The target is ATP synthase subunit delta from the Microgenomates group, possibly just one domain of it.

Target sequence: MDENKVAPTIIGVVSSVETNEEQRRKIKDKALQIFDLKSADFRFSVDKTLIGGFVLLYKSMVLDLSIKRKLSEMV

Starting antibody Fv, with its heavy chain (HC) and light chain (LC) each numbered sequentially: VH: QVQLVQSGAEVKKPGESVKVSCKASGYTSRIYYMHWVRQAPGQGLEWMGWINNFFGEIQYNEKFKGRVTITADKSTSTAYMELSSLRSEDTAVYYCARTANLKQYWGQGTTVTVSS VL: DIQMTQSPSSLSASVGDRVTITCKASQNVGKFLAWYQQKPGKAPKLLISSASTLQSGVPSRFSGSGSGTDFTLTISSLQPEDFATYFCQQSEDNPQTFGQGTKVEIK

In silico complex, binder last:
């Protein structure tokens, strides 16, 4: 992390597939709402082991909104 | 369910190093934060740092001034915390804790005793 | 560093009592505040994340409230298994820091 300068607020997004601009906008809007932020920088990545949906990372929080997590919660 | 199993208790002398392991088993998310937290006898909890497994990012508590090294081995699902230049005040129970999707799992703790 | 101050440091209560524990942050932490329960010889157990989100498997008698600097953990009707030490923790800024703890004892 840079010294005492303002560090950018970065939200990580991991999706199961590549996202287009419209999908990224919707994900960004949802993430800002969830974390109660006016703005943030975003880092998008792909993890093909996710079955669907996406995972949000912010300030050591992981919010897993993937279909893989839903399936693992079933018996 | 995730289980975190830590390495056994350690007795060390001042100036030595200790490396505590934390192995995850069971269903595990590929994306998580692994924290290290210690607790001295009769005292509260002290955060030492975290590693994000997916991006490889690491953050340390600067109180330890570079004495702490946090690593992970993805092939064995094991995280490590190494504390060097041990002092008597480093005597504590050391915990690993994993956070994923607002859930948290803790290892059983590893007692490290530093005595002369 | 953000200091977390809990009140009270300890309390005595009877089964069935309503118990309130407060946590004050030295700086605004938004809702990045968690509550933990710890029993002797055991790892802490997360009760509440994000100030008010009850964790799966945690009894509904536990609730959390607050944002910014002032936070409250409430146990609506104390049960025998609730006698433990409780900690708050902020995760807004590094180093993440814990309150000093509140020991809840049987009266």
């Amino acid at each position: 992390m840079d010294e005492n300068k303002v560090a950018p607020t970065i939200i990580g997004v991991v999706s199961s597939v590549e996202t287009n601009e419209e999908q990224r906008r919707k994900i960004k809007d949802k993430a800002l709402q969830i974390f109660d932020l006016k703005s943030a920088d975003f880092r998008f990545s792909v993890d093909k082991t996710l079955i669907g949906g996406f995972v949000l990372l912010y300030k050591s929080m992981v919010l897993d909104l993937s279909i893989k997590r839903k399936l693992s919660e079933m018996v | 369910q995730v289980q975190l199993v830590q390495s056994g208790a350690e007795v060390k002398k001042p100036g030595e190093s200790v490396k505590v392991s934390c192995k995850a088993s069971g269903y595990t998310s590929r994306i998580y934060y692994m924290h290290w937290v210690r607790q001295a006898p009769g005292q509260g909890l002290e955060w030492m740092g975290w590693i994000n497994n997916f991006f490889g990012e690491i953050q340390y508590n600067e109180k330890f001034k570079g004495r702490v090294t946090i690593t992970a081995d993805k092939s064995t699902s094991t995280a490590y915390m190494e504390l060097s230049s041990l002092r008597s005040e480093d005597t504590a129970v050391y915990y690993c804790a994993r956070t994923a999707n607002l859930k948290q799992y803790w290892g059983q703790g590893t007692t490290v005793t530093v005595s002369s | 560093d953000i200091q977390m101050t809990q009140s009270p440091s300890s309390l005595s209560a009877s089964v069935g009592d309503r118990v309130t524990i407060t946590c004050k942050a030295s700086q605004n932490v938004g809702k990045f505040l968690a509550w933990y329960q710890q029993k002797p010889g055991k790892a802490p157990k997360l009760l509440i994340s994000s100030a008010s989100t009850l964790q799966s498997g945690v009894p509904s008698r536990f609730s959390g409230s607050g944002s910014g600097t002032d936070f409250t953990l409430t146990i609506s009707s104390l049960q025998p298994e609730d006698f433990a030490t409780y900690f708050c923790q902020q995760s807004e800024d590094n180093p993440q820091t814990f309150g000093q703890g509140t020991k809840v004892e049987i009266k």

Every structure and binding outcome here is computed rather than measured.

Is changing HC phenylalanine 55 to methionine, HC leucine 102 to glycine and LC glutamine 96 to leucine likely to harm binding? Yes, it is predicted to, so the starting design remains the incumbent, our best so far. Neither design docks convincingly, leaving no reliable contacts to explain the result.

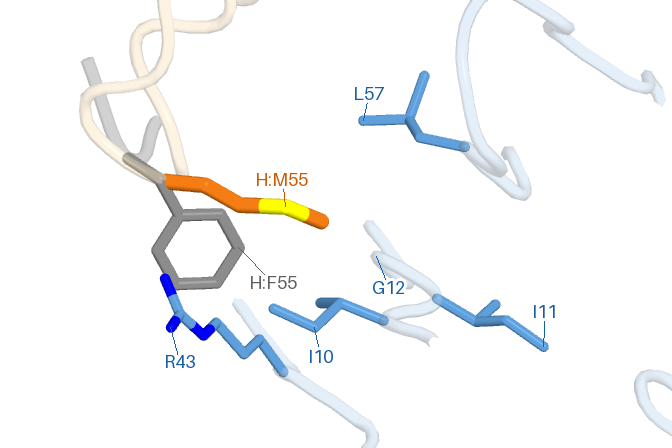
HC phenylalanine 55 (gray, old binder overlaid on the new pose) to methionine (orange), with target Ile10, Arg43 and Leu57 in blue. Only one of the repeated predictions is pictured each time, with dashes for its possible hydrogen bonds; the text follows the consensus of the predictions, so the two can differ.

In what direction, if any, would HC isoleucine 31 to tryptophan and tyrosine 33 to valine move binding? Downward, by prediction. These substitutions shift aromatic bulk along CDR-H1, the first HC binding loop, though where that loop meets the target is uncertain.

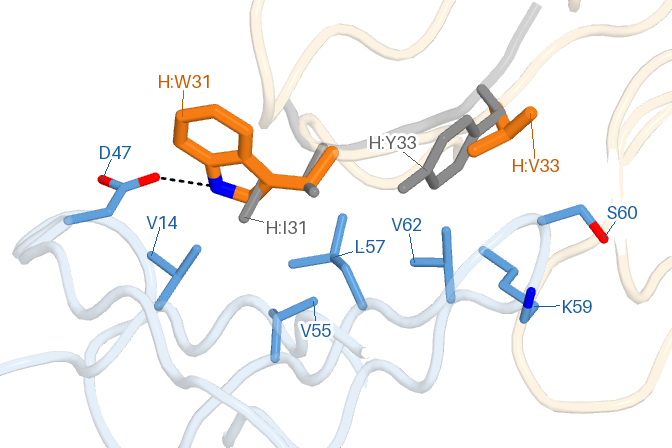
HC isoleucine 31 to tryptophan and tyrosine 33 to valine, with target Val14, Leu57 and Val62.

True or false: HC tyrosine 33 to aspartate, phenylalanine 54 to glutamate and phenylalanine 55 to valine would cost some binding? True, predicted binding falls. CDR-H1 and CDR-H2 lose rings and gain negative charge, which may be harder to bury, but no dependable structure confirms this.

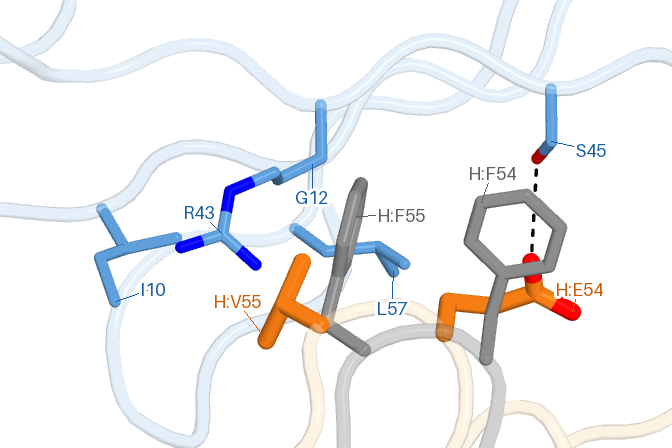
HC phenylalanine 54 to glutamate and phenylalanine 55 to valine, old binder overlaid, with target Arg43, Ser45 and Leu57.

Is binding lost with HC tyrosine 27 to histidine and phenylalanine 54 to leucine? Yes, computed binding declines. Both side chains shrink, in CDR-H1 and CDR-H2 respectively, and the antibody's placement stays unresolved.

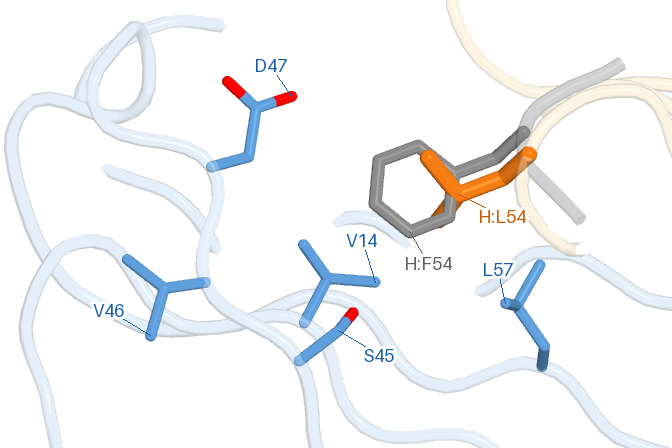
HC phenylalanine 54 to leucine, with target Val14, Ser45 and Asp47.

Are HC tyrosine 27 to glutamate, HC asparagine 101 to tryptophan and LC phenylalanine 32 to glutamate likely to hurt? Yes, weaker binding is expected. Acids replace rings in CDR-H1 and CDR-L1 while CDR-H3 gains bulk, and their effects cannot be separated.

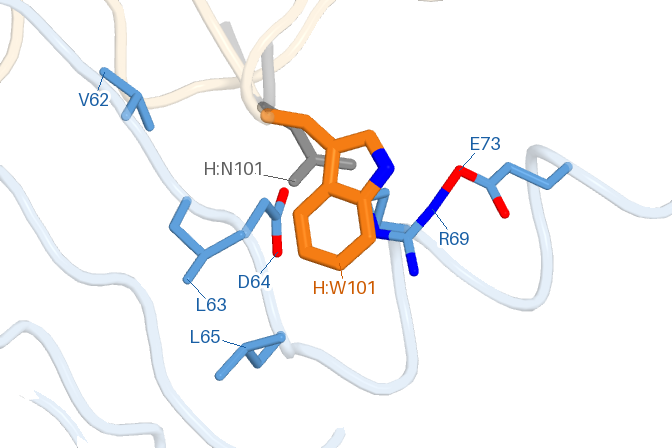
HC asparagine 101 to tryptophan, with target Val62, Asp64 and Arg69.

Which way, if any, would HC tyrosine 33 to leucine and phenylalanine 54 to tyrosine shift binding? The prediction points down. CDR-H1 gives up a ring and CDR-H2 acquires a hydroxyl, but the docking is too uncertain to supply a reason.

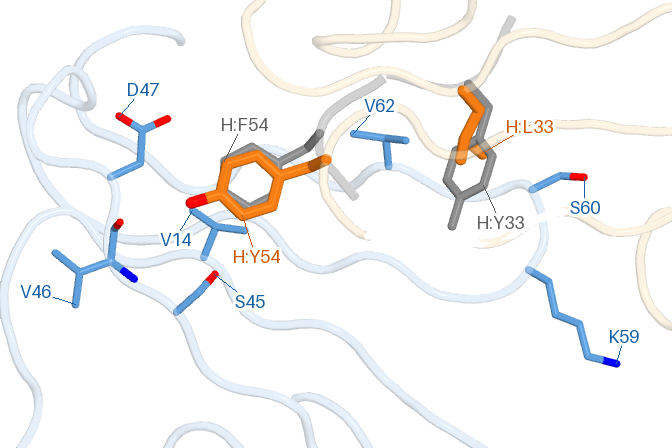
HC tyrosine 33 to leucine and phenylalanine 54 to tyrosine, with target Val14, Ser45 and Ser60.

True or false: HC tyrosine 33 to serine, HC asparagine 101 to glutamate and LC phenylalanine 32 to tyrosine would weaken binding? True, as modelled. This step trims CDR-H1, adds charge to CDR-H3 and puts a hydroxyl on CDR-L1, again without a trustworthy complex.

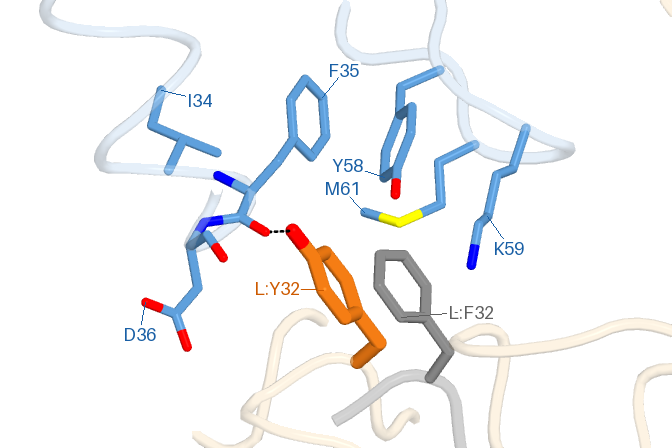
LC phenylalanine 32 to tyrosine, with target Tyr58, Lys59 and Met61.

Does binding suffer with HC arginine 30 to histidine and tyrosine 33 to asparagine? Yes, it is predicted to drop. Two large CDR-H1 side chains become shorter polar ones, whose partners remain unclear.

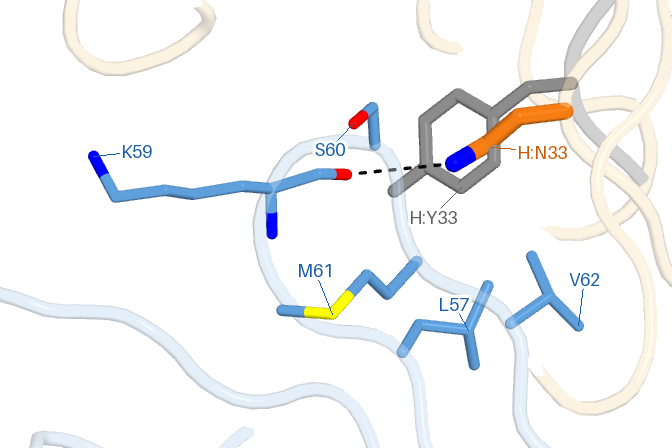
HC tyrosine 33 to asparagine, with target Leu57, Ser60 and Val62.

Are HC histidine 35 to phenylalanine and asparagine 52 to tyrosine likely to be harmful? Yes, computed binding is weaker, and the starting design is still the incumbent. Bulkier side chains in CDR-H1 and CDR-H2 bring no settled fit to interpret.

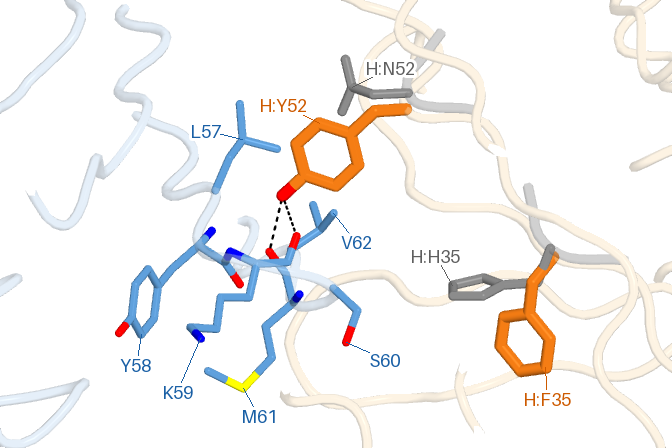
HC histidine 35 to phenylalanine and asparagine 52 to tyrosine, with target Leu57, Ser60 and Val62.

In what direction, if any, would HC tyrosine 27 to arginine, phenylalanine 54 to histidine and phenylalanine 55 to tyrosine move binding? Upward, by prediction, and all three enter the new incumbent.

The antibody now has a credible position on the target's strands. In CDR-H2, His54 rests against target Val14 and hydrogen bonds to target Ser45, while Tyr55 lies against target Arg43 and Leu57. In CDR-H1, Arg27 only grazes target Ser72 and Val75. Rings bearing polar groups plausibly suit this mixed greasy and polar surface, though no single substitution can take the credit.

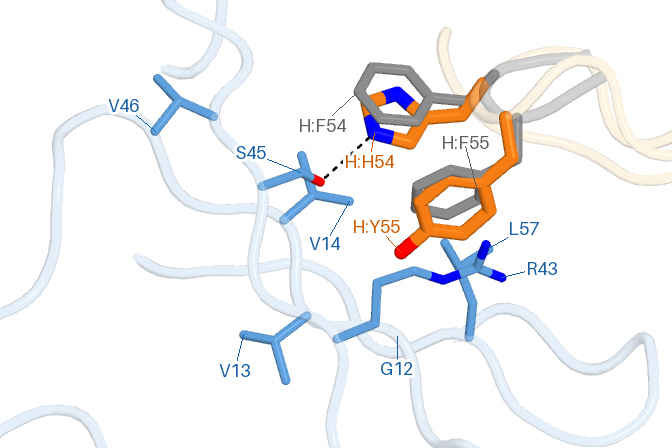
HC phenylalanine 54 to histidine and phenylalanine 55 to tyrosine, with target Val14, Arg43, Ser45 and Leu57.

True or false: HC asparagine 52 to glutamine and LC phenylalanine 32 to leucine would cost some binding? False; predicted binding rises greatly, and both carry forward.

HC Gln52 skims target Leu57 just as asparagine does, and LC Leu32 keeps phenylalanine's target partners, Tyr58, Lys59 and Met61. The visible differences lie elsewhere: HC Tyr55 gains a hydrogen bond to the backbone of target Arg43, and LC Glu92 stops leaning on target Lys59. The pair may let the antibody seat itself better, but the contacts only partly explain so large a gain.

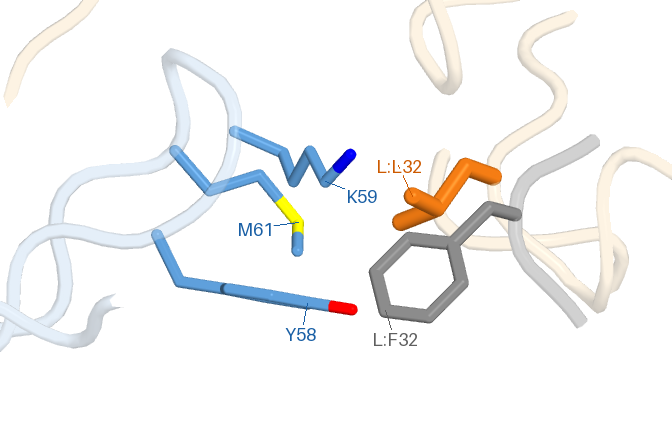
LC phenylalanine 32 to leucine, with target Tyr58, Lys59 and Met61.

Is binding lost with HC arginine 30 to glutamine, HC tyrosine 55 to alanine and LC serine 50 to threonine? Yes, modelled binding declines, so the incumbent stays.

Where HC Arg30 rests on target Thr49, glutamine hydrogen bonds to it and contacts target Lys68. Thr50 in CDR-L2 sits more snugly on target Met61, and HC His54 picks up target Asp47. However, HC Ala55 loses the tyrosine's hold on target Arg43 and Leu57, and HC Glu57 loses its salt bridge to that arginine. Those losses probably outweigh the additions.

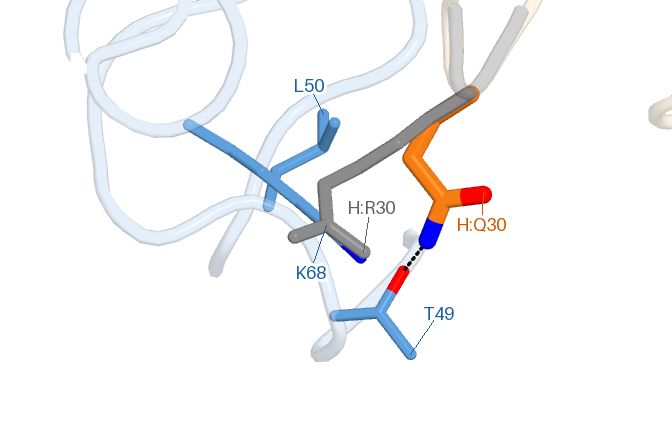
HC arginine 30 to glutamine, old binder overlaid, with target Thr49, Leu50 and Lys68.

Are HC arginine 30 to isoleucine and glutamine 52 to threonine likely to harm binding? Yes, the predicted loss is large, and neither is kept.

HC Ile30 exchanges target Thr49 for Leu50 and Lys68, and HC Arg27 gains hydrogen bonds to the target backbone at Ser72 and Val75. But the shorter HC Thr52 no longer reaches target Leu57, and HC Tyr55 loses its bond to the target backbone. A disturbed CDR-H2 may matter more than the gains in CDR-H1.

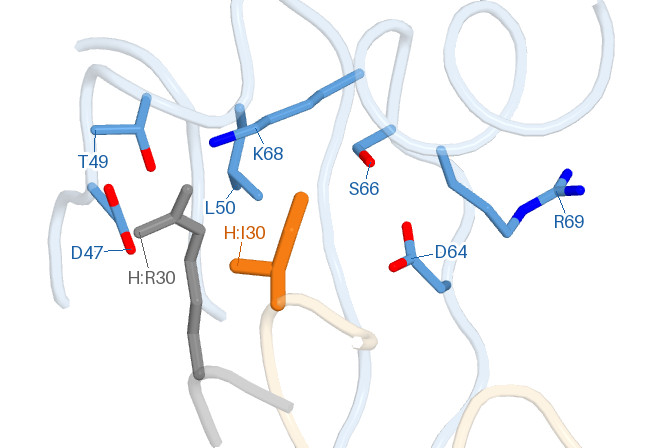
HC arginine 30 to isoleucine, with target Thr49, Leu50 and Lys68.

Which way, if any, would HC tyrosine 33 to phenylalanine, histidine 54 to tyrosine and threonine 99 to valine move binding? Sharply downward in the prediction, leaving the incumbent in place.

HC Phe33 adds target Leu57 to its contacts with Ser60 and Val62, and HC Gln52 presses closer to that leucine. HC Tyr54 covers target Val14, Ser45 and Asp47 but lacks histidine's hydrogen bond. In CDR-H3, Val99 has no hydroxyl to keep threonine's bond to the backbone of target Ser60. HC Tyr55 also loses its bond to target Arg43. Extra packing seems a poor trade for these hydrogen bonds.

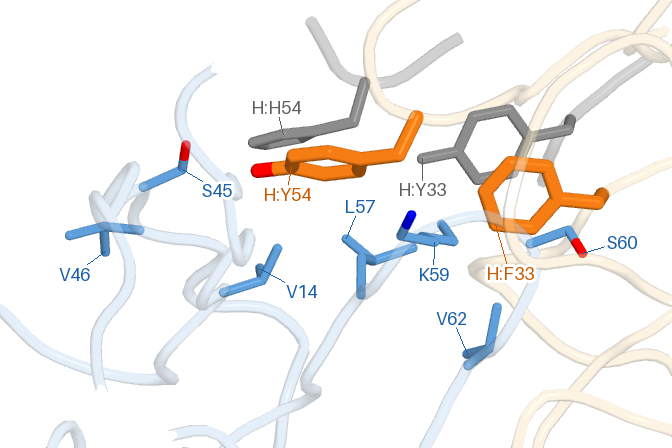
HC tyrosine 33 to phenylalanine and histidine 54 to tyrosine, with target Val14, Ser45, Leu57 and Ser60.

True or false: HC tyrosine 55 to glutamate and LC asparagine 94 to aspartate would weaken binding? True, computed binding falls, and both are dropped.

An acid might seem a natural partner for target Arg43, yet HC Glu55 merely brushes target Ser45, giving up the tyrosine's packing and hydrogen bond. Position 94 in CDR-L3 has no lasting target contact either way, so the missing tyrosine is the likelier cause.

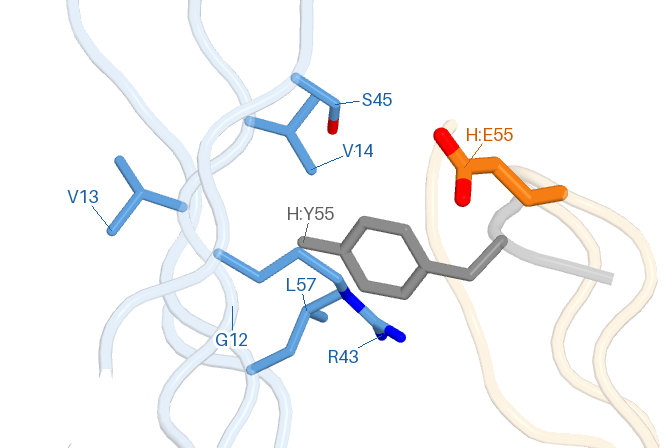
HC tyrosine 55 to glutamate, old binder overlaid, with target Arg43, Ser45 and Leu57.

Is binding lost with HC serine 29 to glutamate and arginine 30 to threonine? No, predicted binding improves, and this becomes the incumbent.

HC Thr30 swaps arginine's contact with target Thr49 for packing against target Leu50 and a hydrogen bond to target Lys68. Its methyl and hydroxyl seem well matched to that pair. HC Arg27 now bonds to the backbone of target Ser72, and HC Tyr33 reaches target Leu57. HC position 29 has no stable target contact before or after, although an indirect contribution is possible.

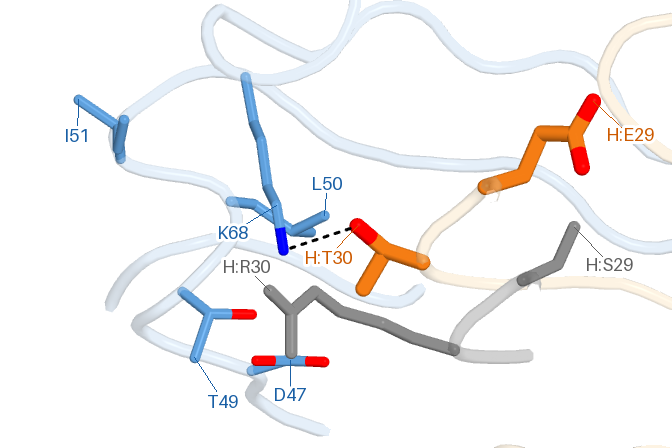
HC serine 29 to glutamate and arginine 30 to threonine, with target Thr49, Leu50 and Lys68.

This incumbent is the best design overall, with a confidently modelled interface and far better predicted binding than the start. It carries the new HC Arg27, Glu29, Thr30, Gln52, His54 and Tyr55, plus LC Leu32.

Final sequence: VH: QVQLVQSGAEVKKPGESVKVSCKASGRTETIYYMHWVRQAPGQGLEWMGWIQNHYGEIQYNEKFKGRVTITADKSTSTAYMELSSLRSEDTAVYYCARTANLKQYWGQGTTVTVSS VL: DIQMTQSPSSLSASVGDRVTITCKASQNVGKLLAWYQQKPGKAPKLLISSASTLQSGVPSRFSGSGSGTDFTLTISSLQPEDFATYFCQQSEDNPQTFGQGTKVEIK

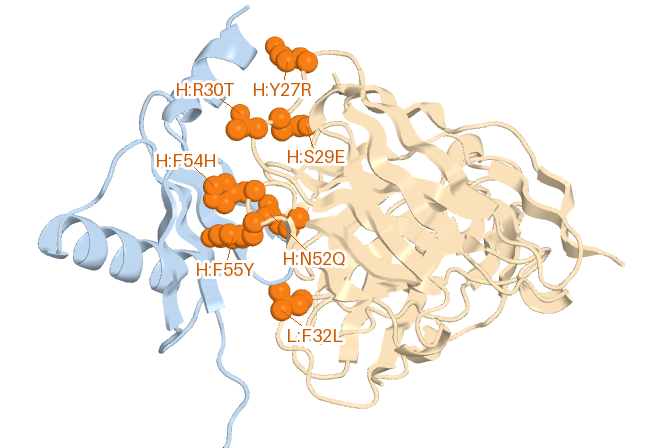
The whole final complex, with the target pale blue, the binder pale orange and side chains that differ from the start as orange spheres.

So what does this target want? The predictions favor a binder that covers its hydrophobic strand residues while satisfying the polar groups among them. HC Ile31, Tyr33 and Gln52 together cover target Val14, Val55, Leu57 and Val62. Beside them, polar rings are favored: HC His54 for target Ser45, and HC Tyr55 for target Arg43, supported by a salt bridge from HC Glu57. Toward the target's helices, the favored pairings are a small hydroxyl-bearing HC Thr30 with Leu50 and Lys68, and a long HC Arg27 with Ser72.

HC Asn101 and Leu102 pair backbone to backbone with target Val62. The aliphatic LC Leu32 sits against target Tyr58, Lys59 and Met61, while LC Glu92 and Gln96 supply polar partners for target Lys59 and Ser60.

The predictions disfavor replacing HC Tyr33, trading hydrogen bonds for packing at HC 54 and 99, and disturbing the bond from HC Tyr55 to the target backbone, since every step that loses it fares worse. Because the substitutions always come in groups, these preferences for individual positions remain inferences.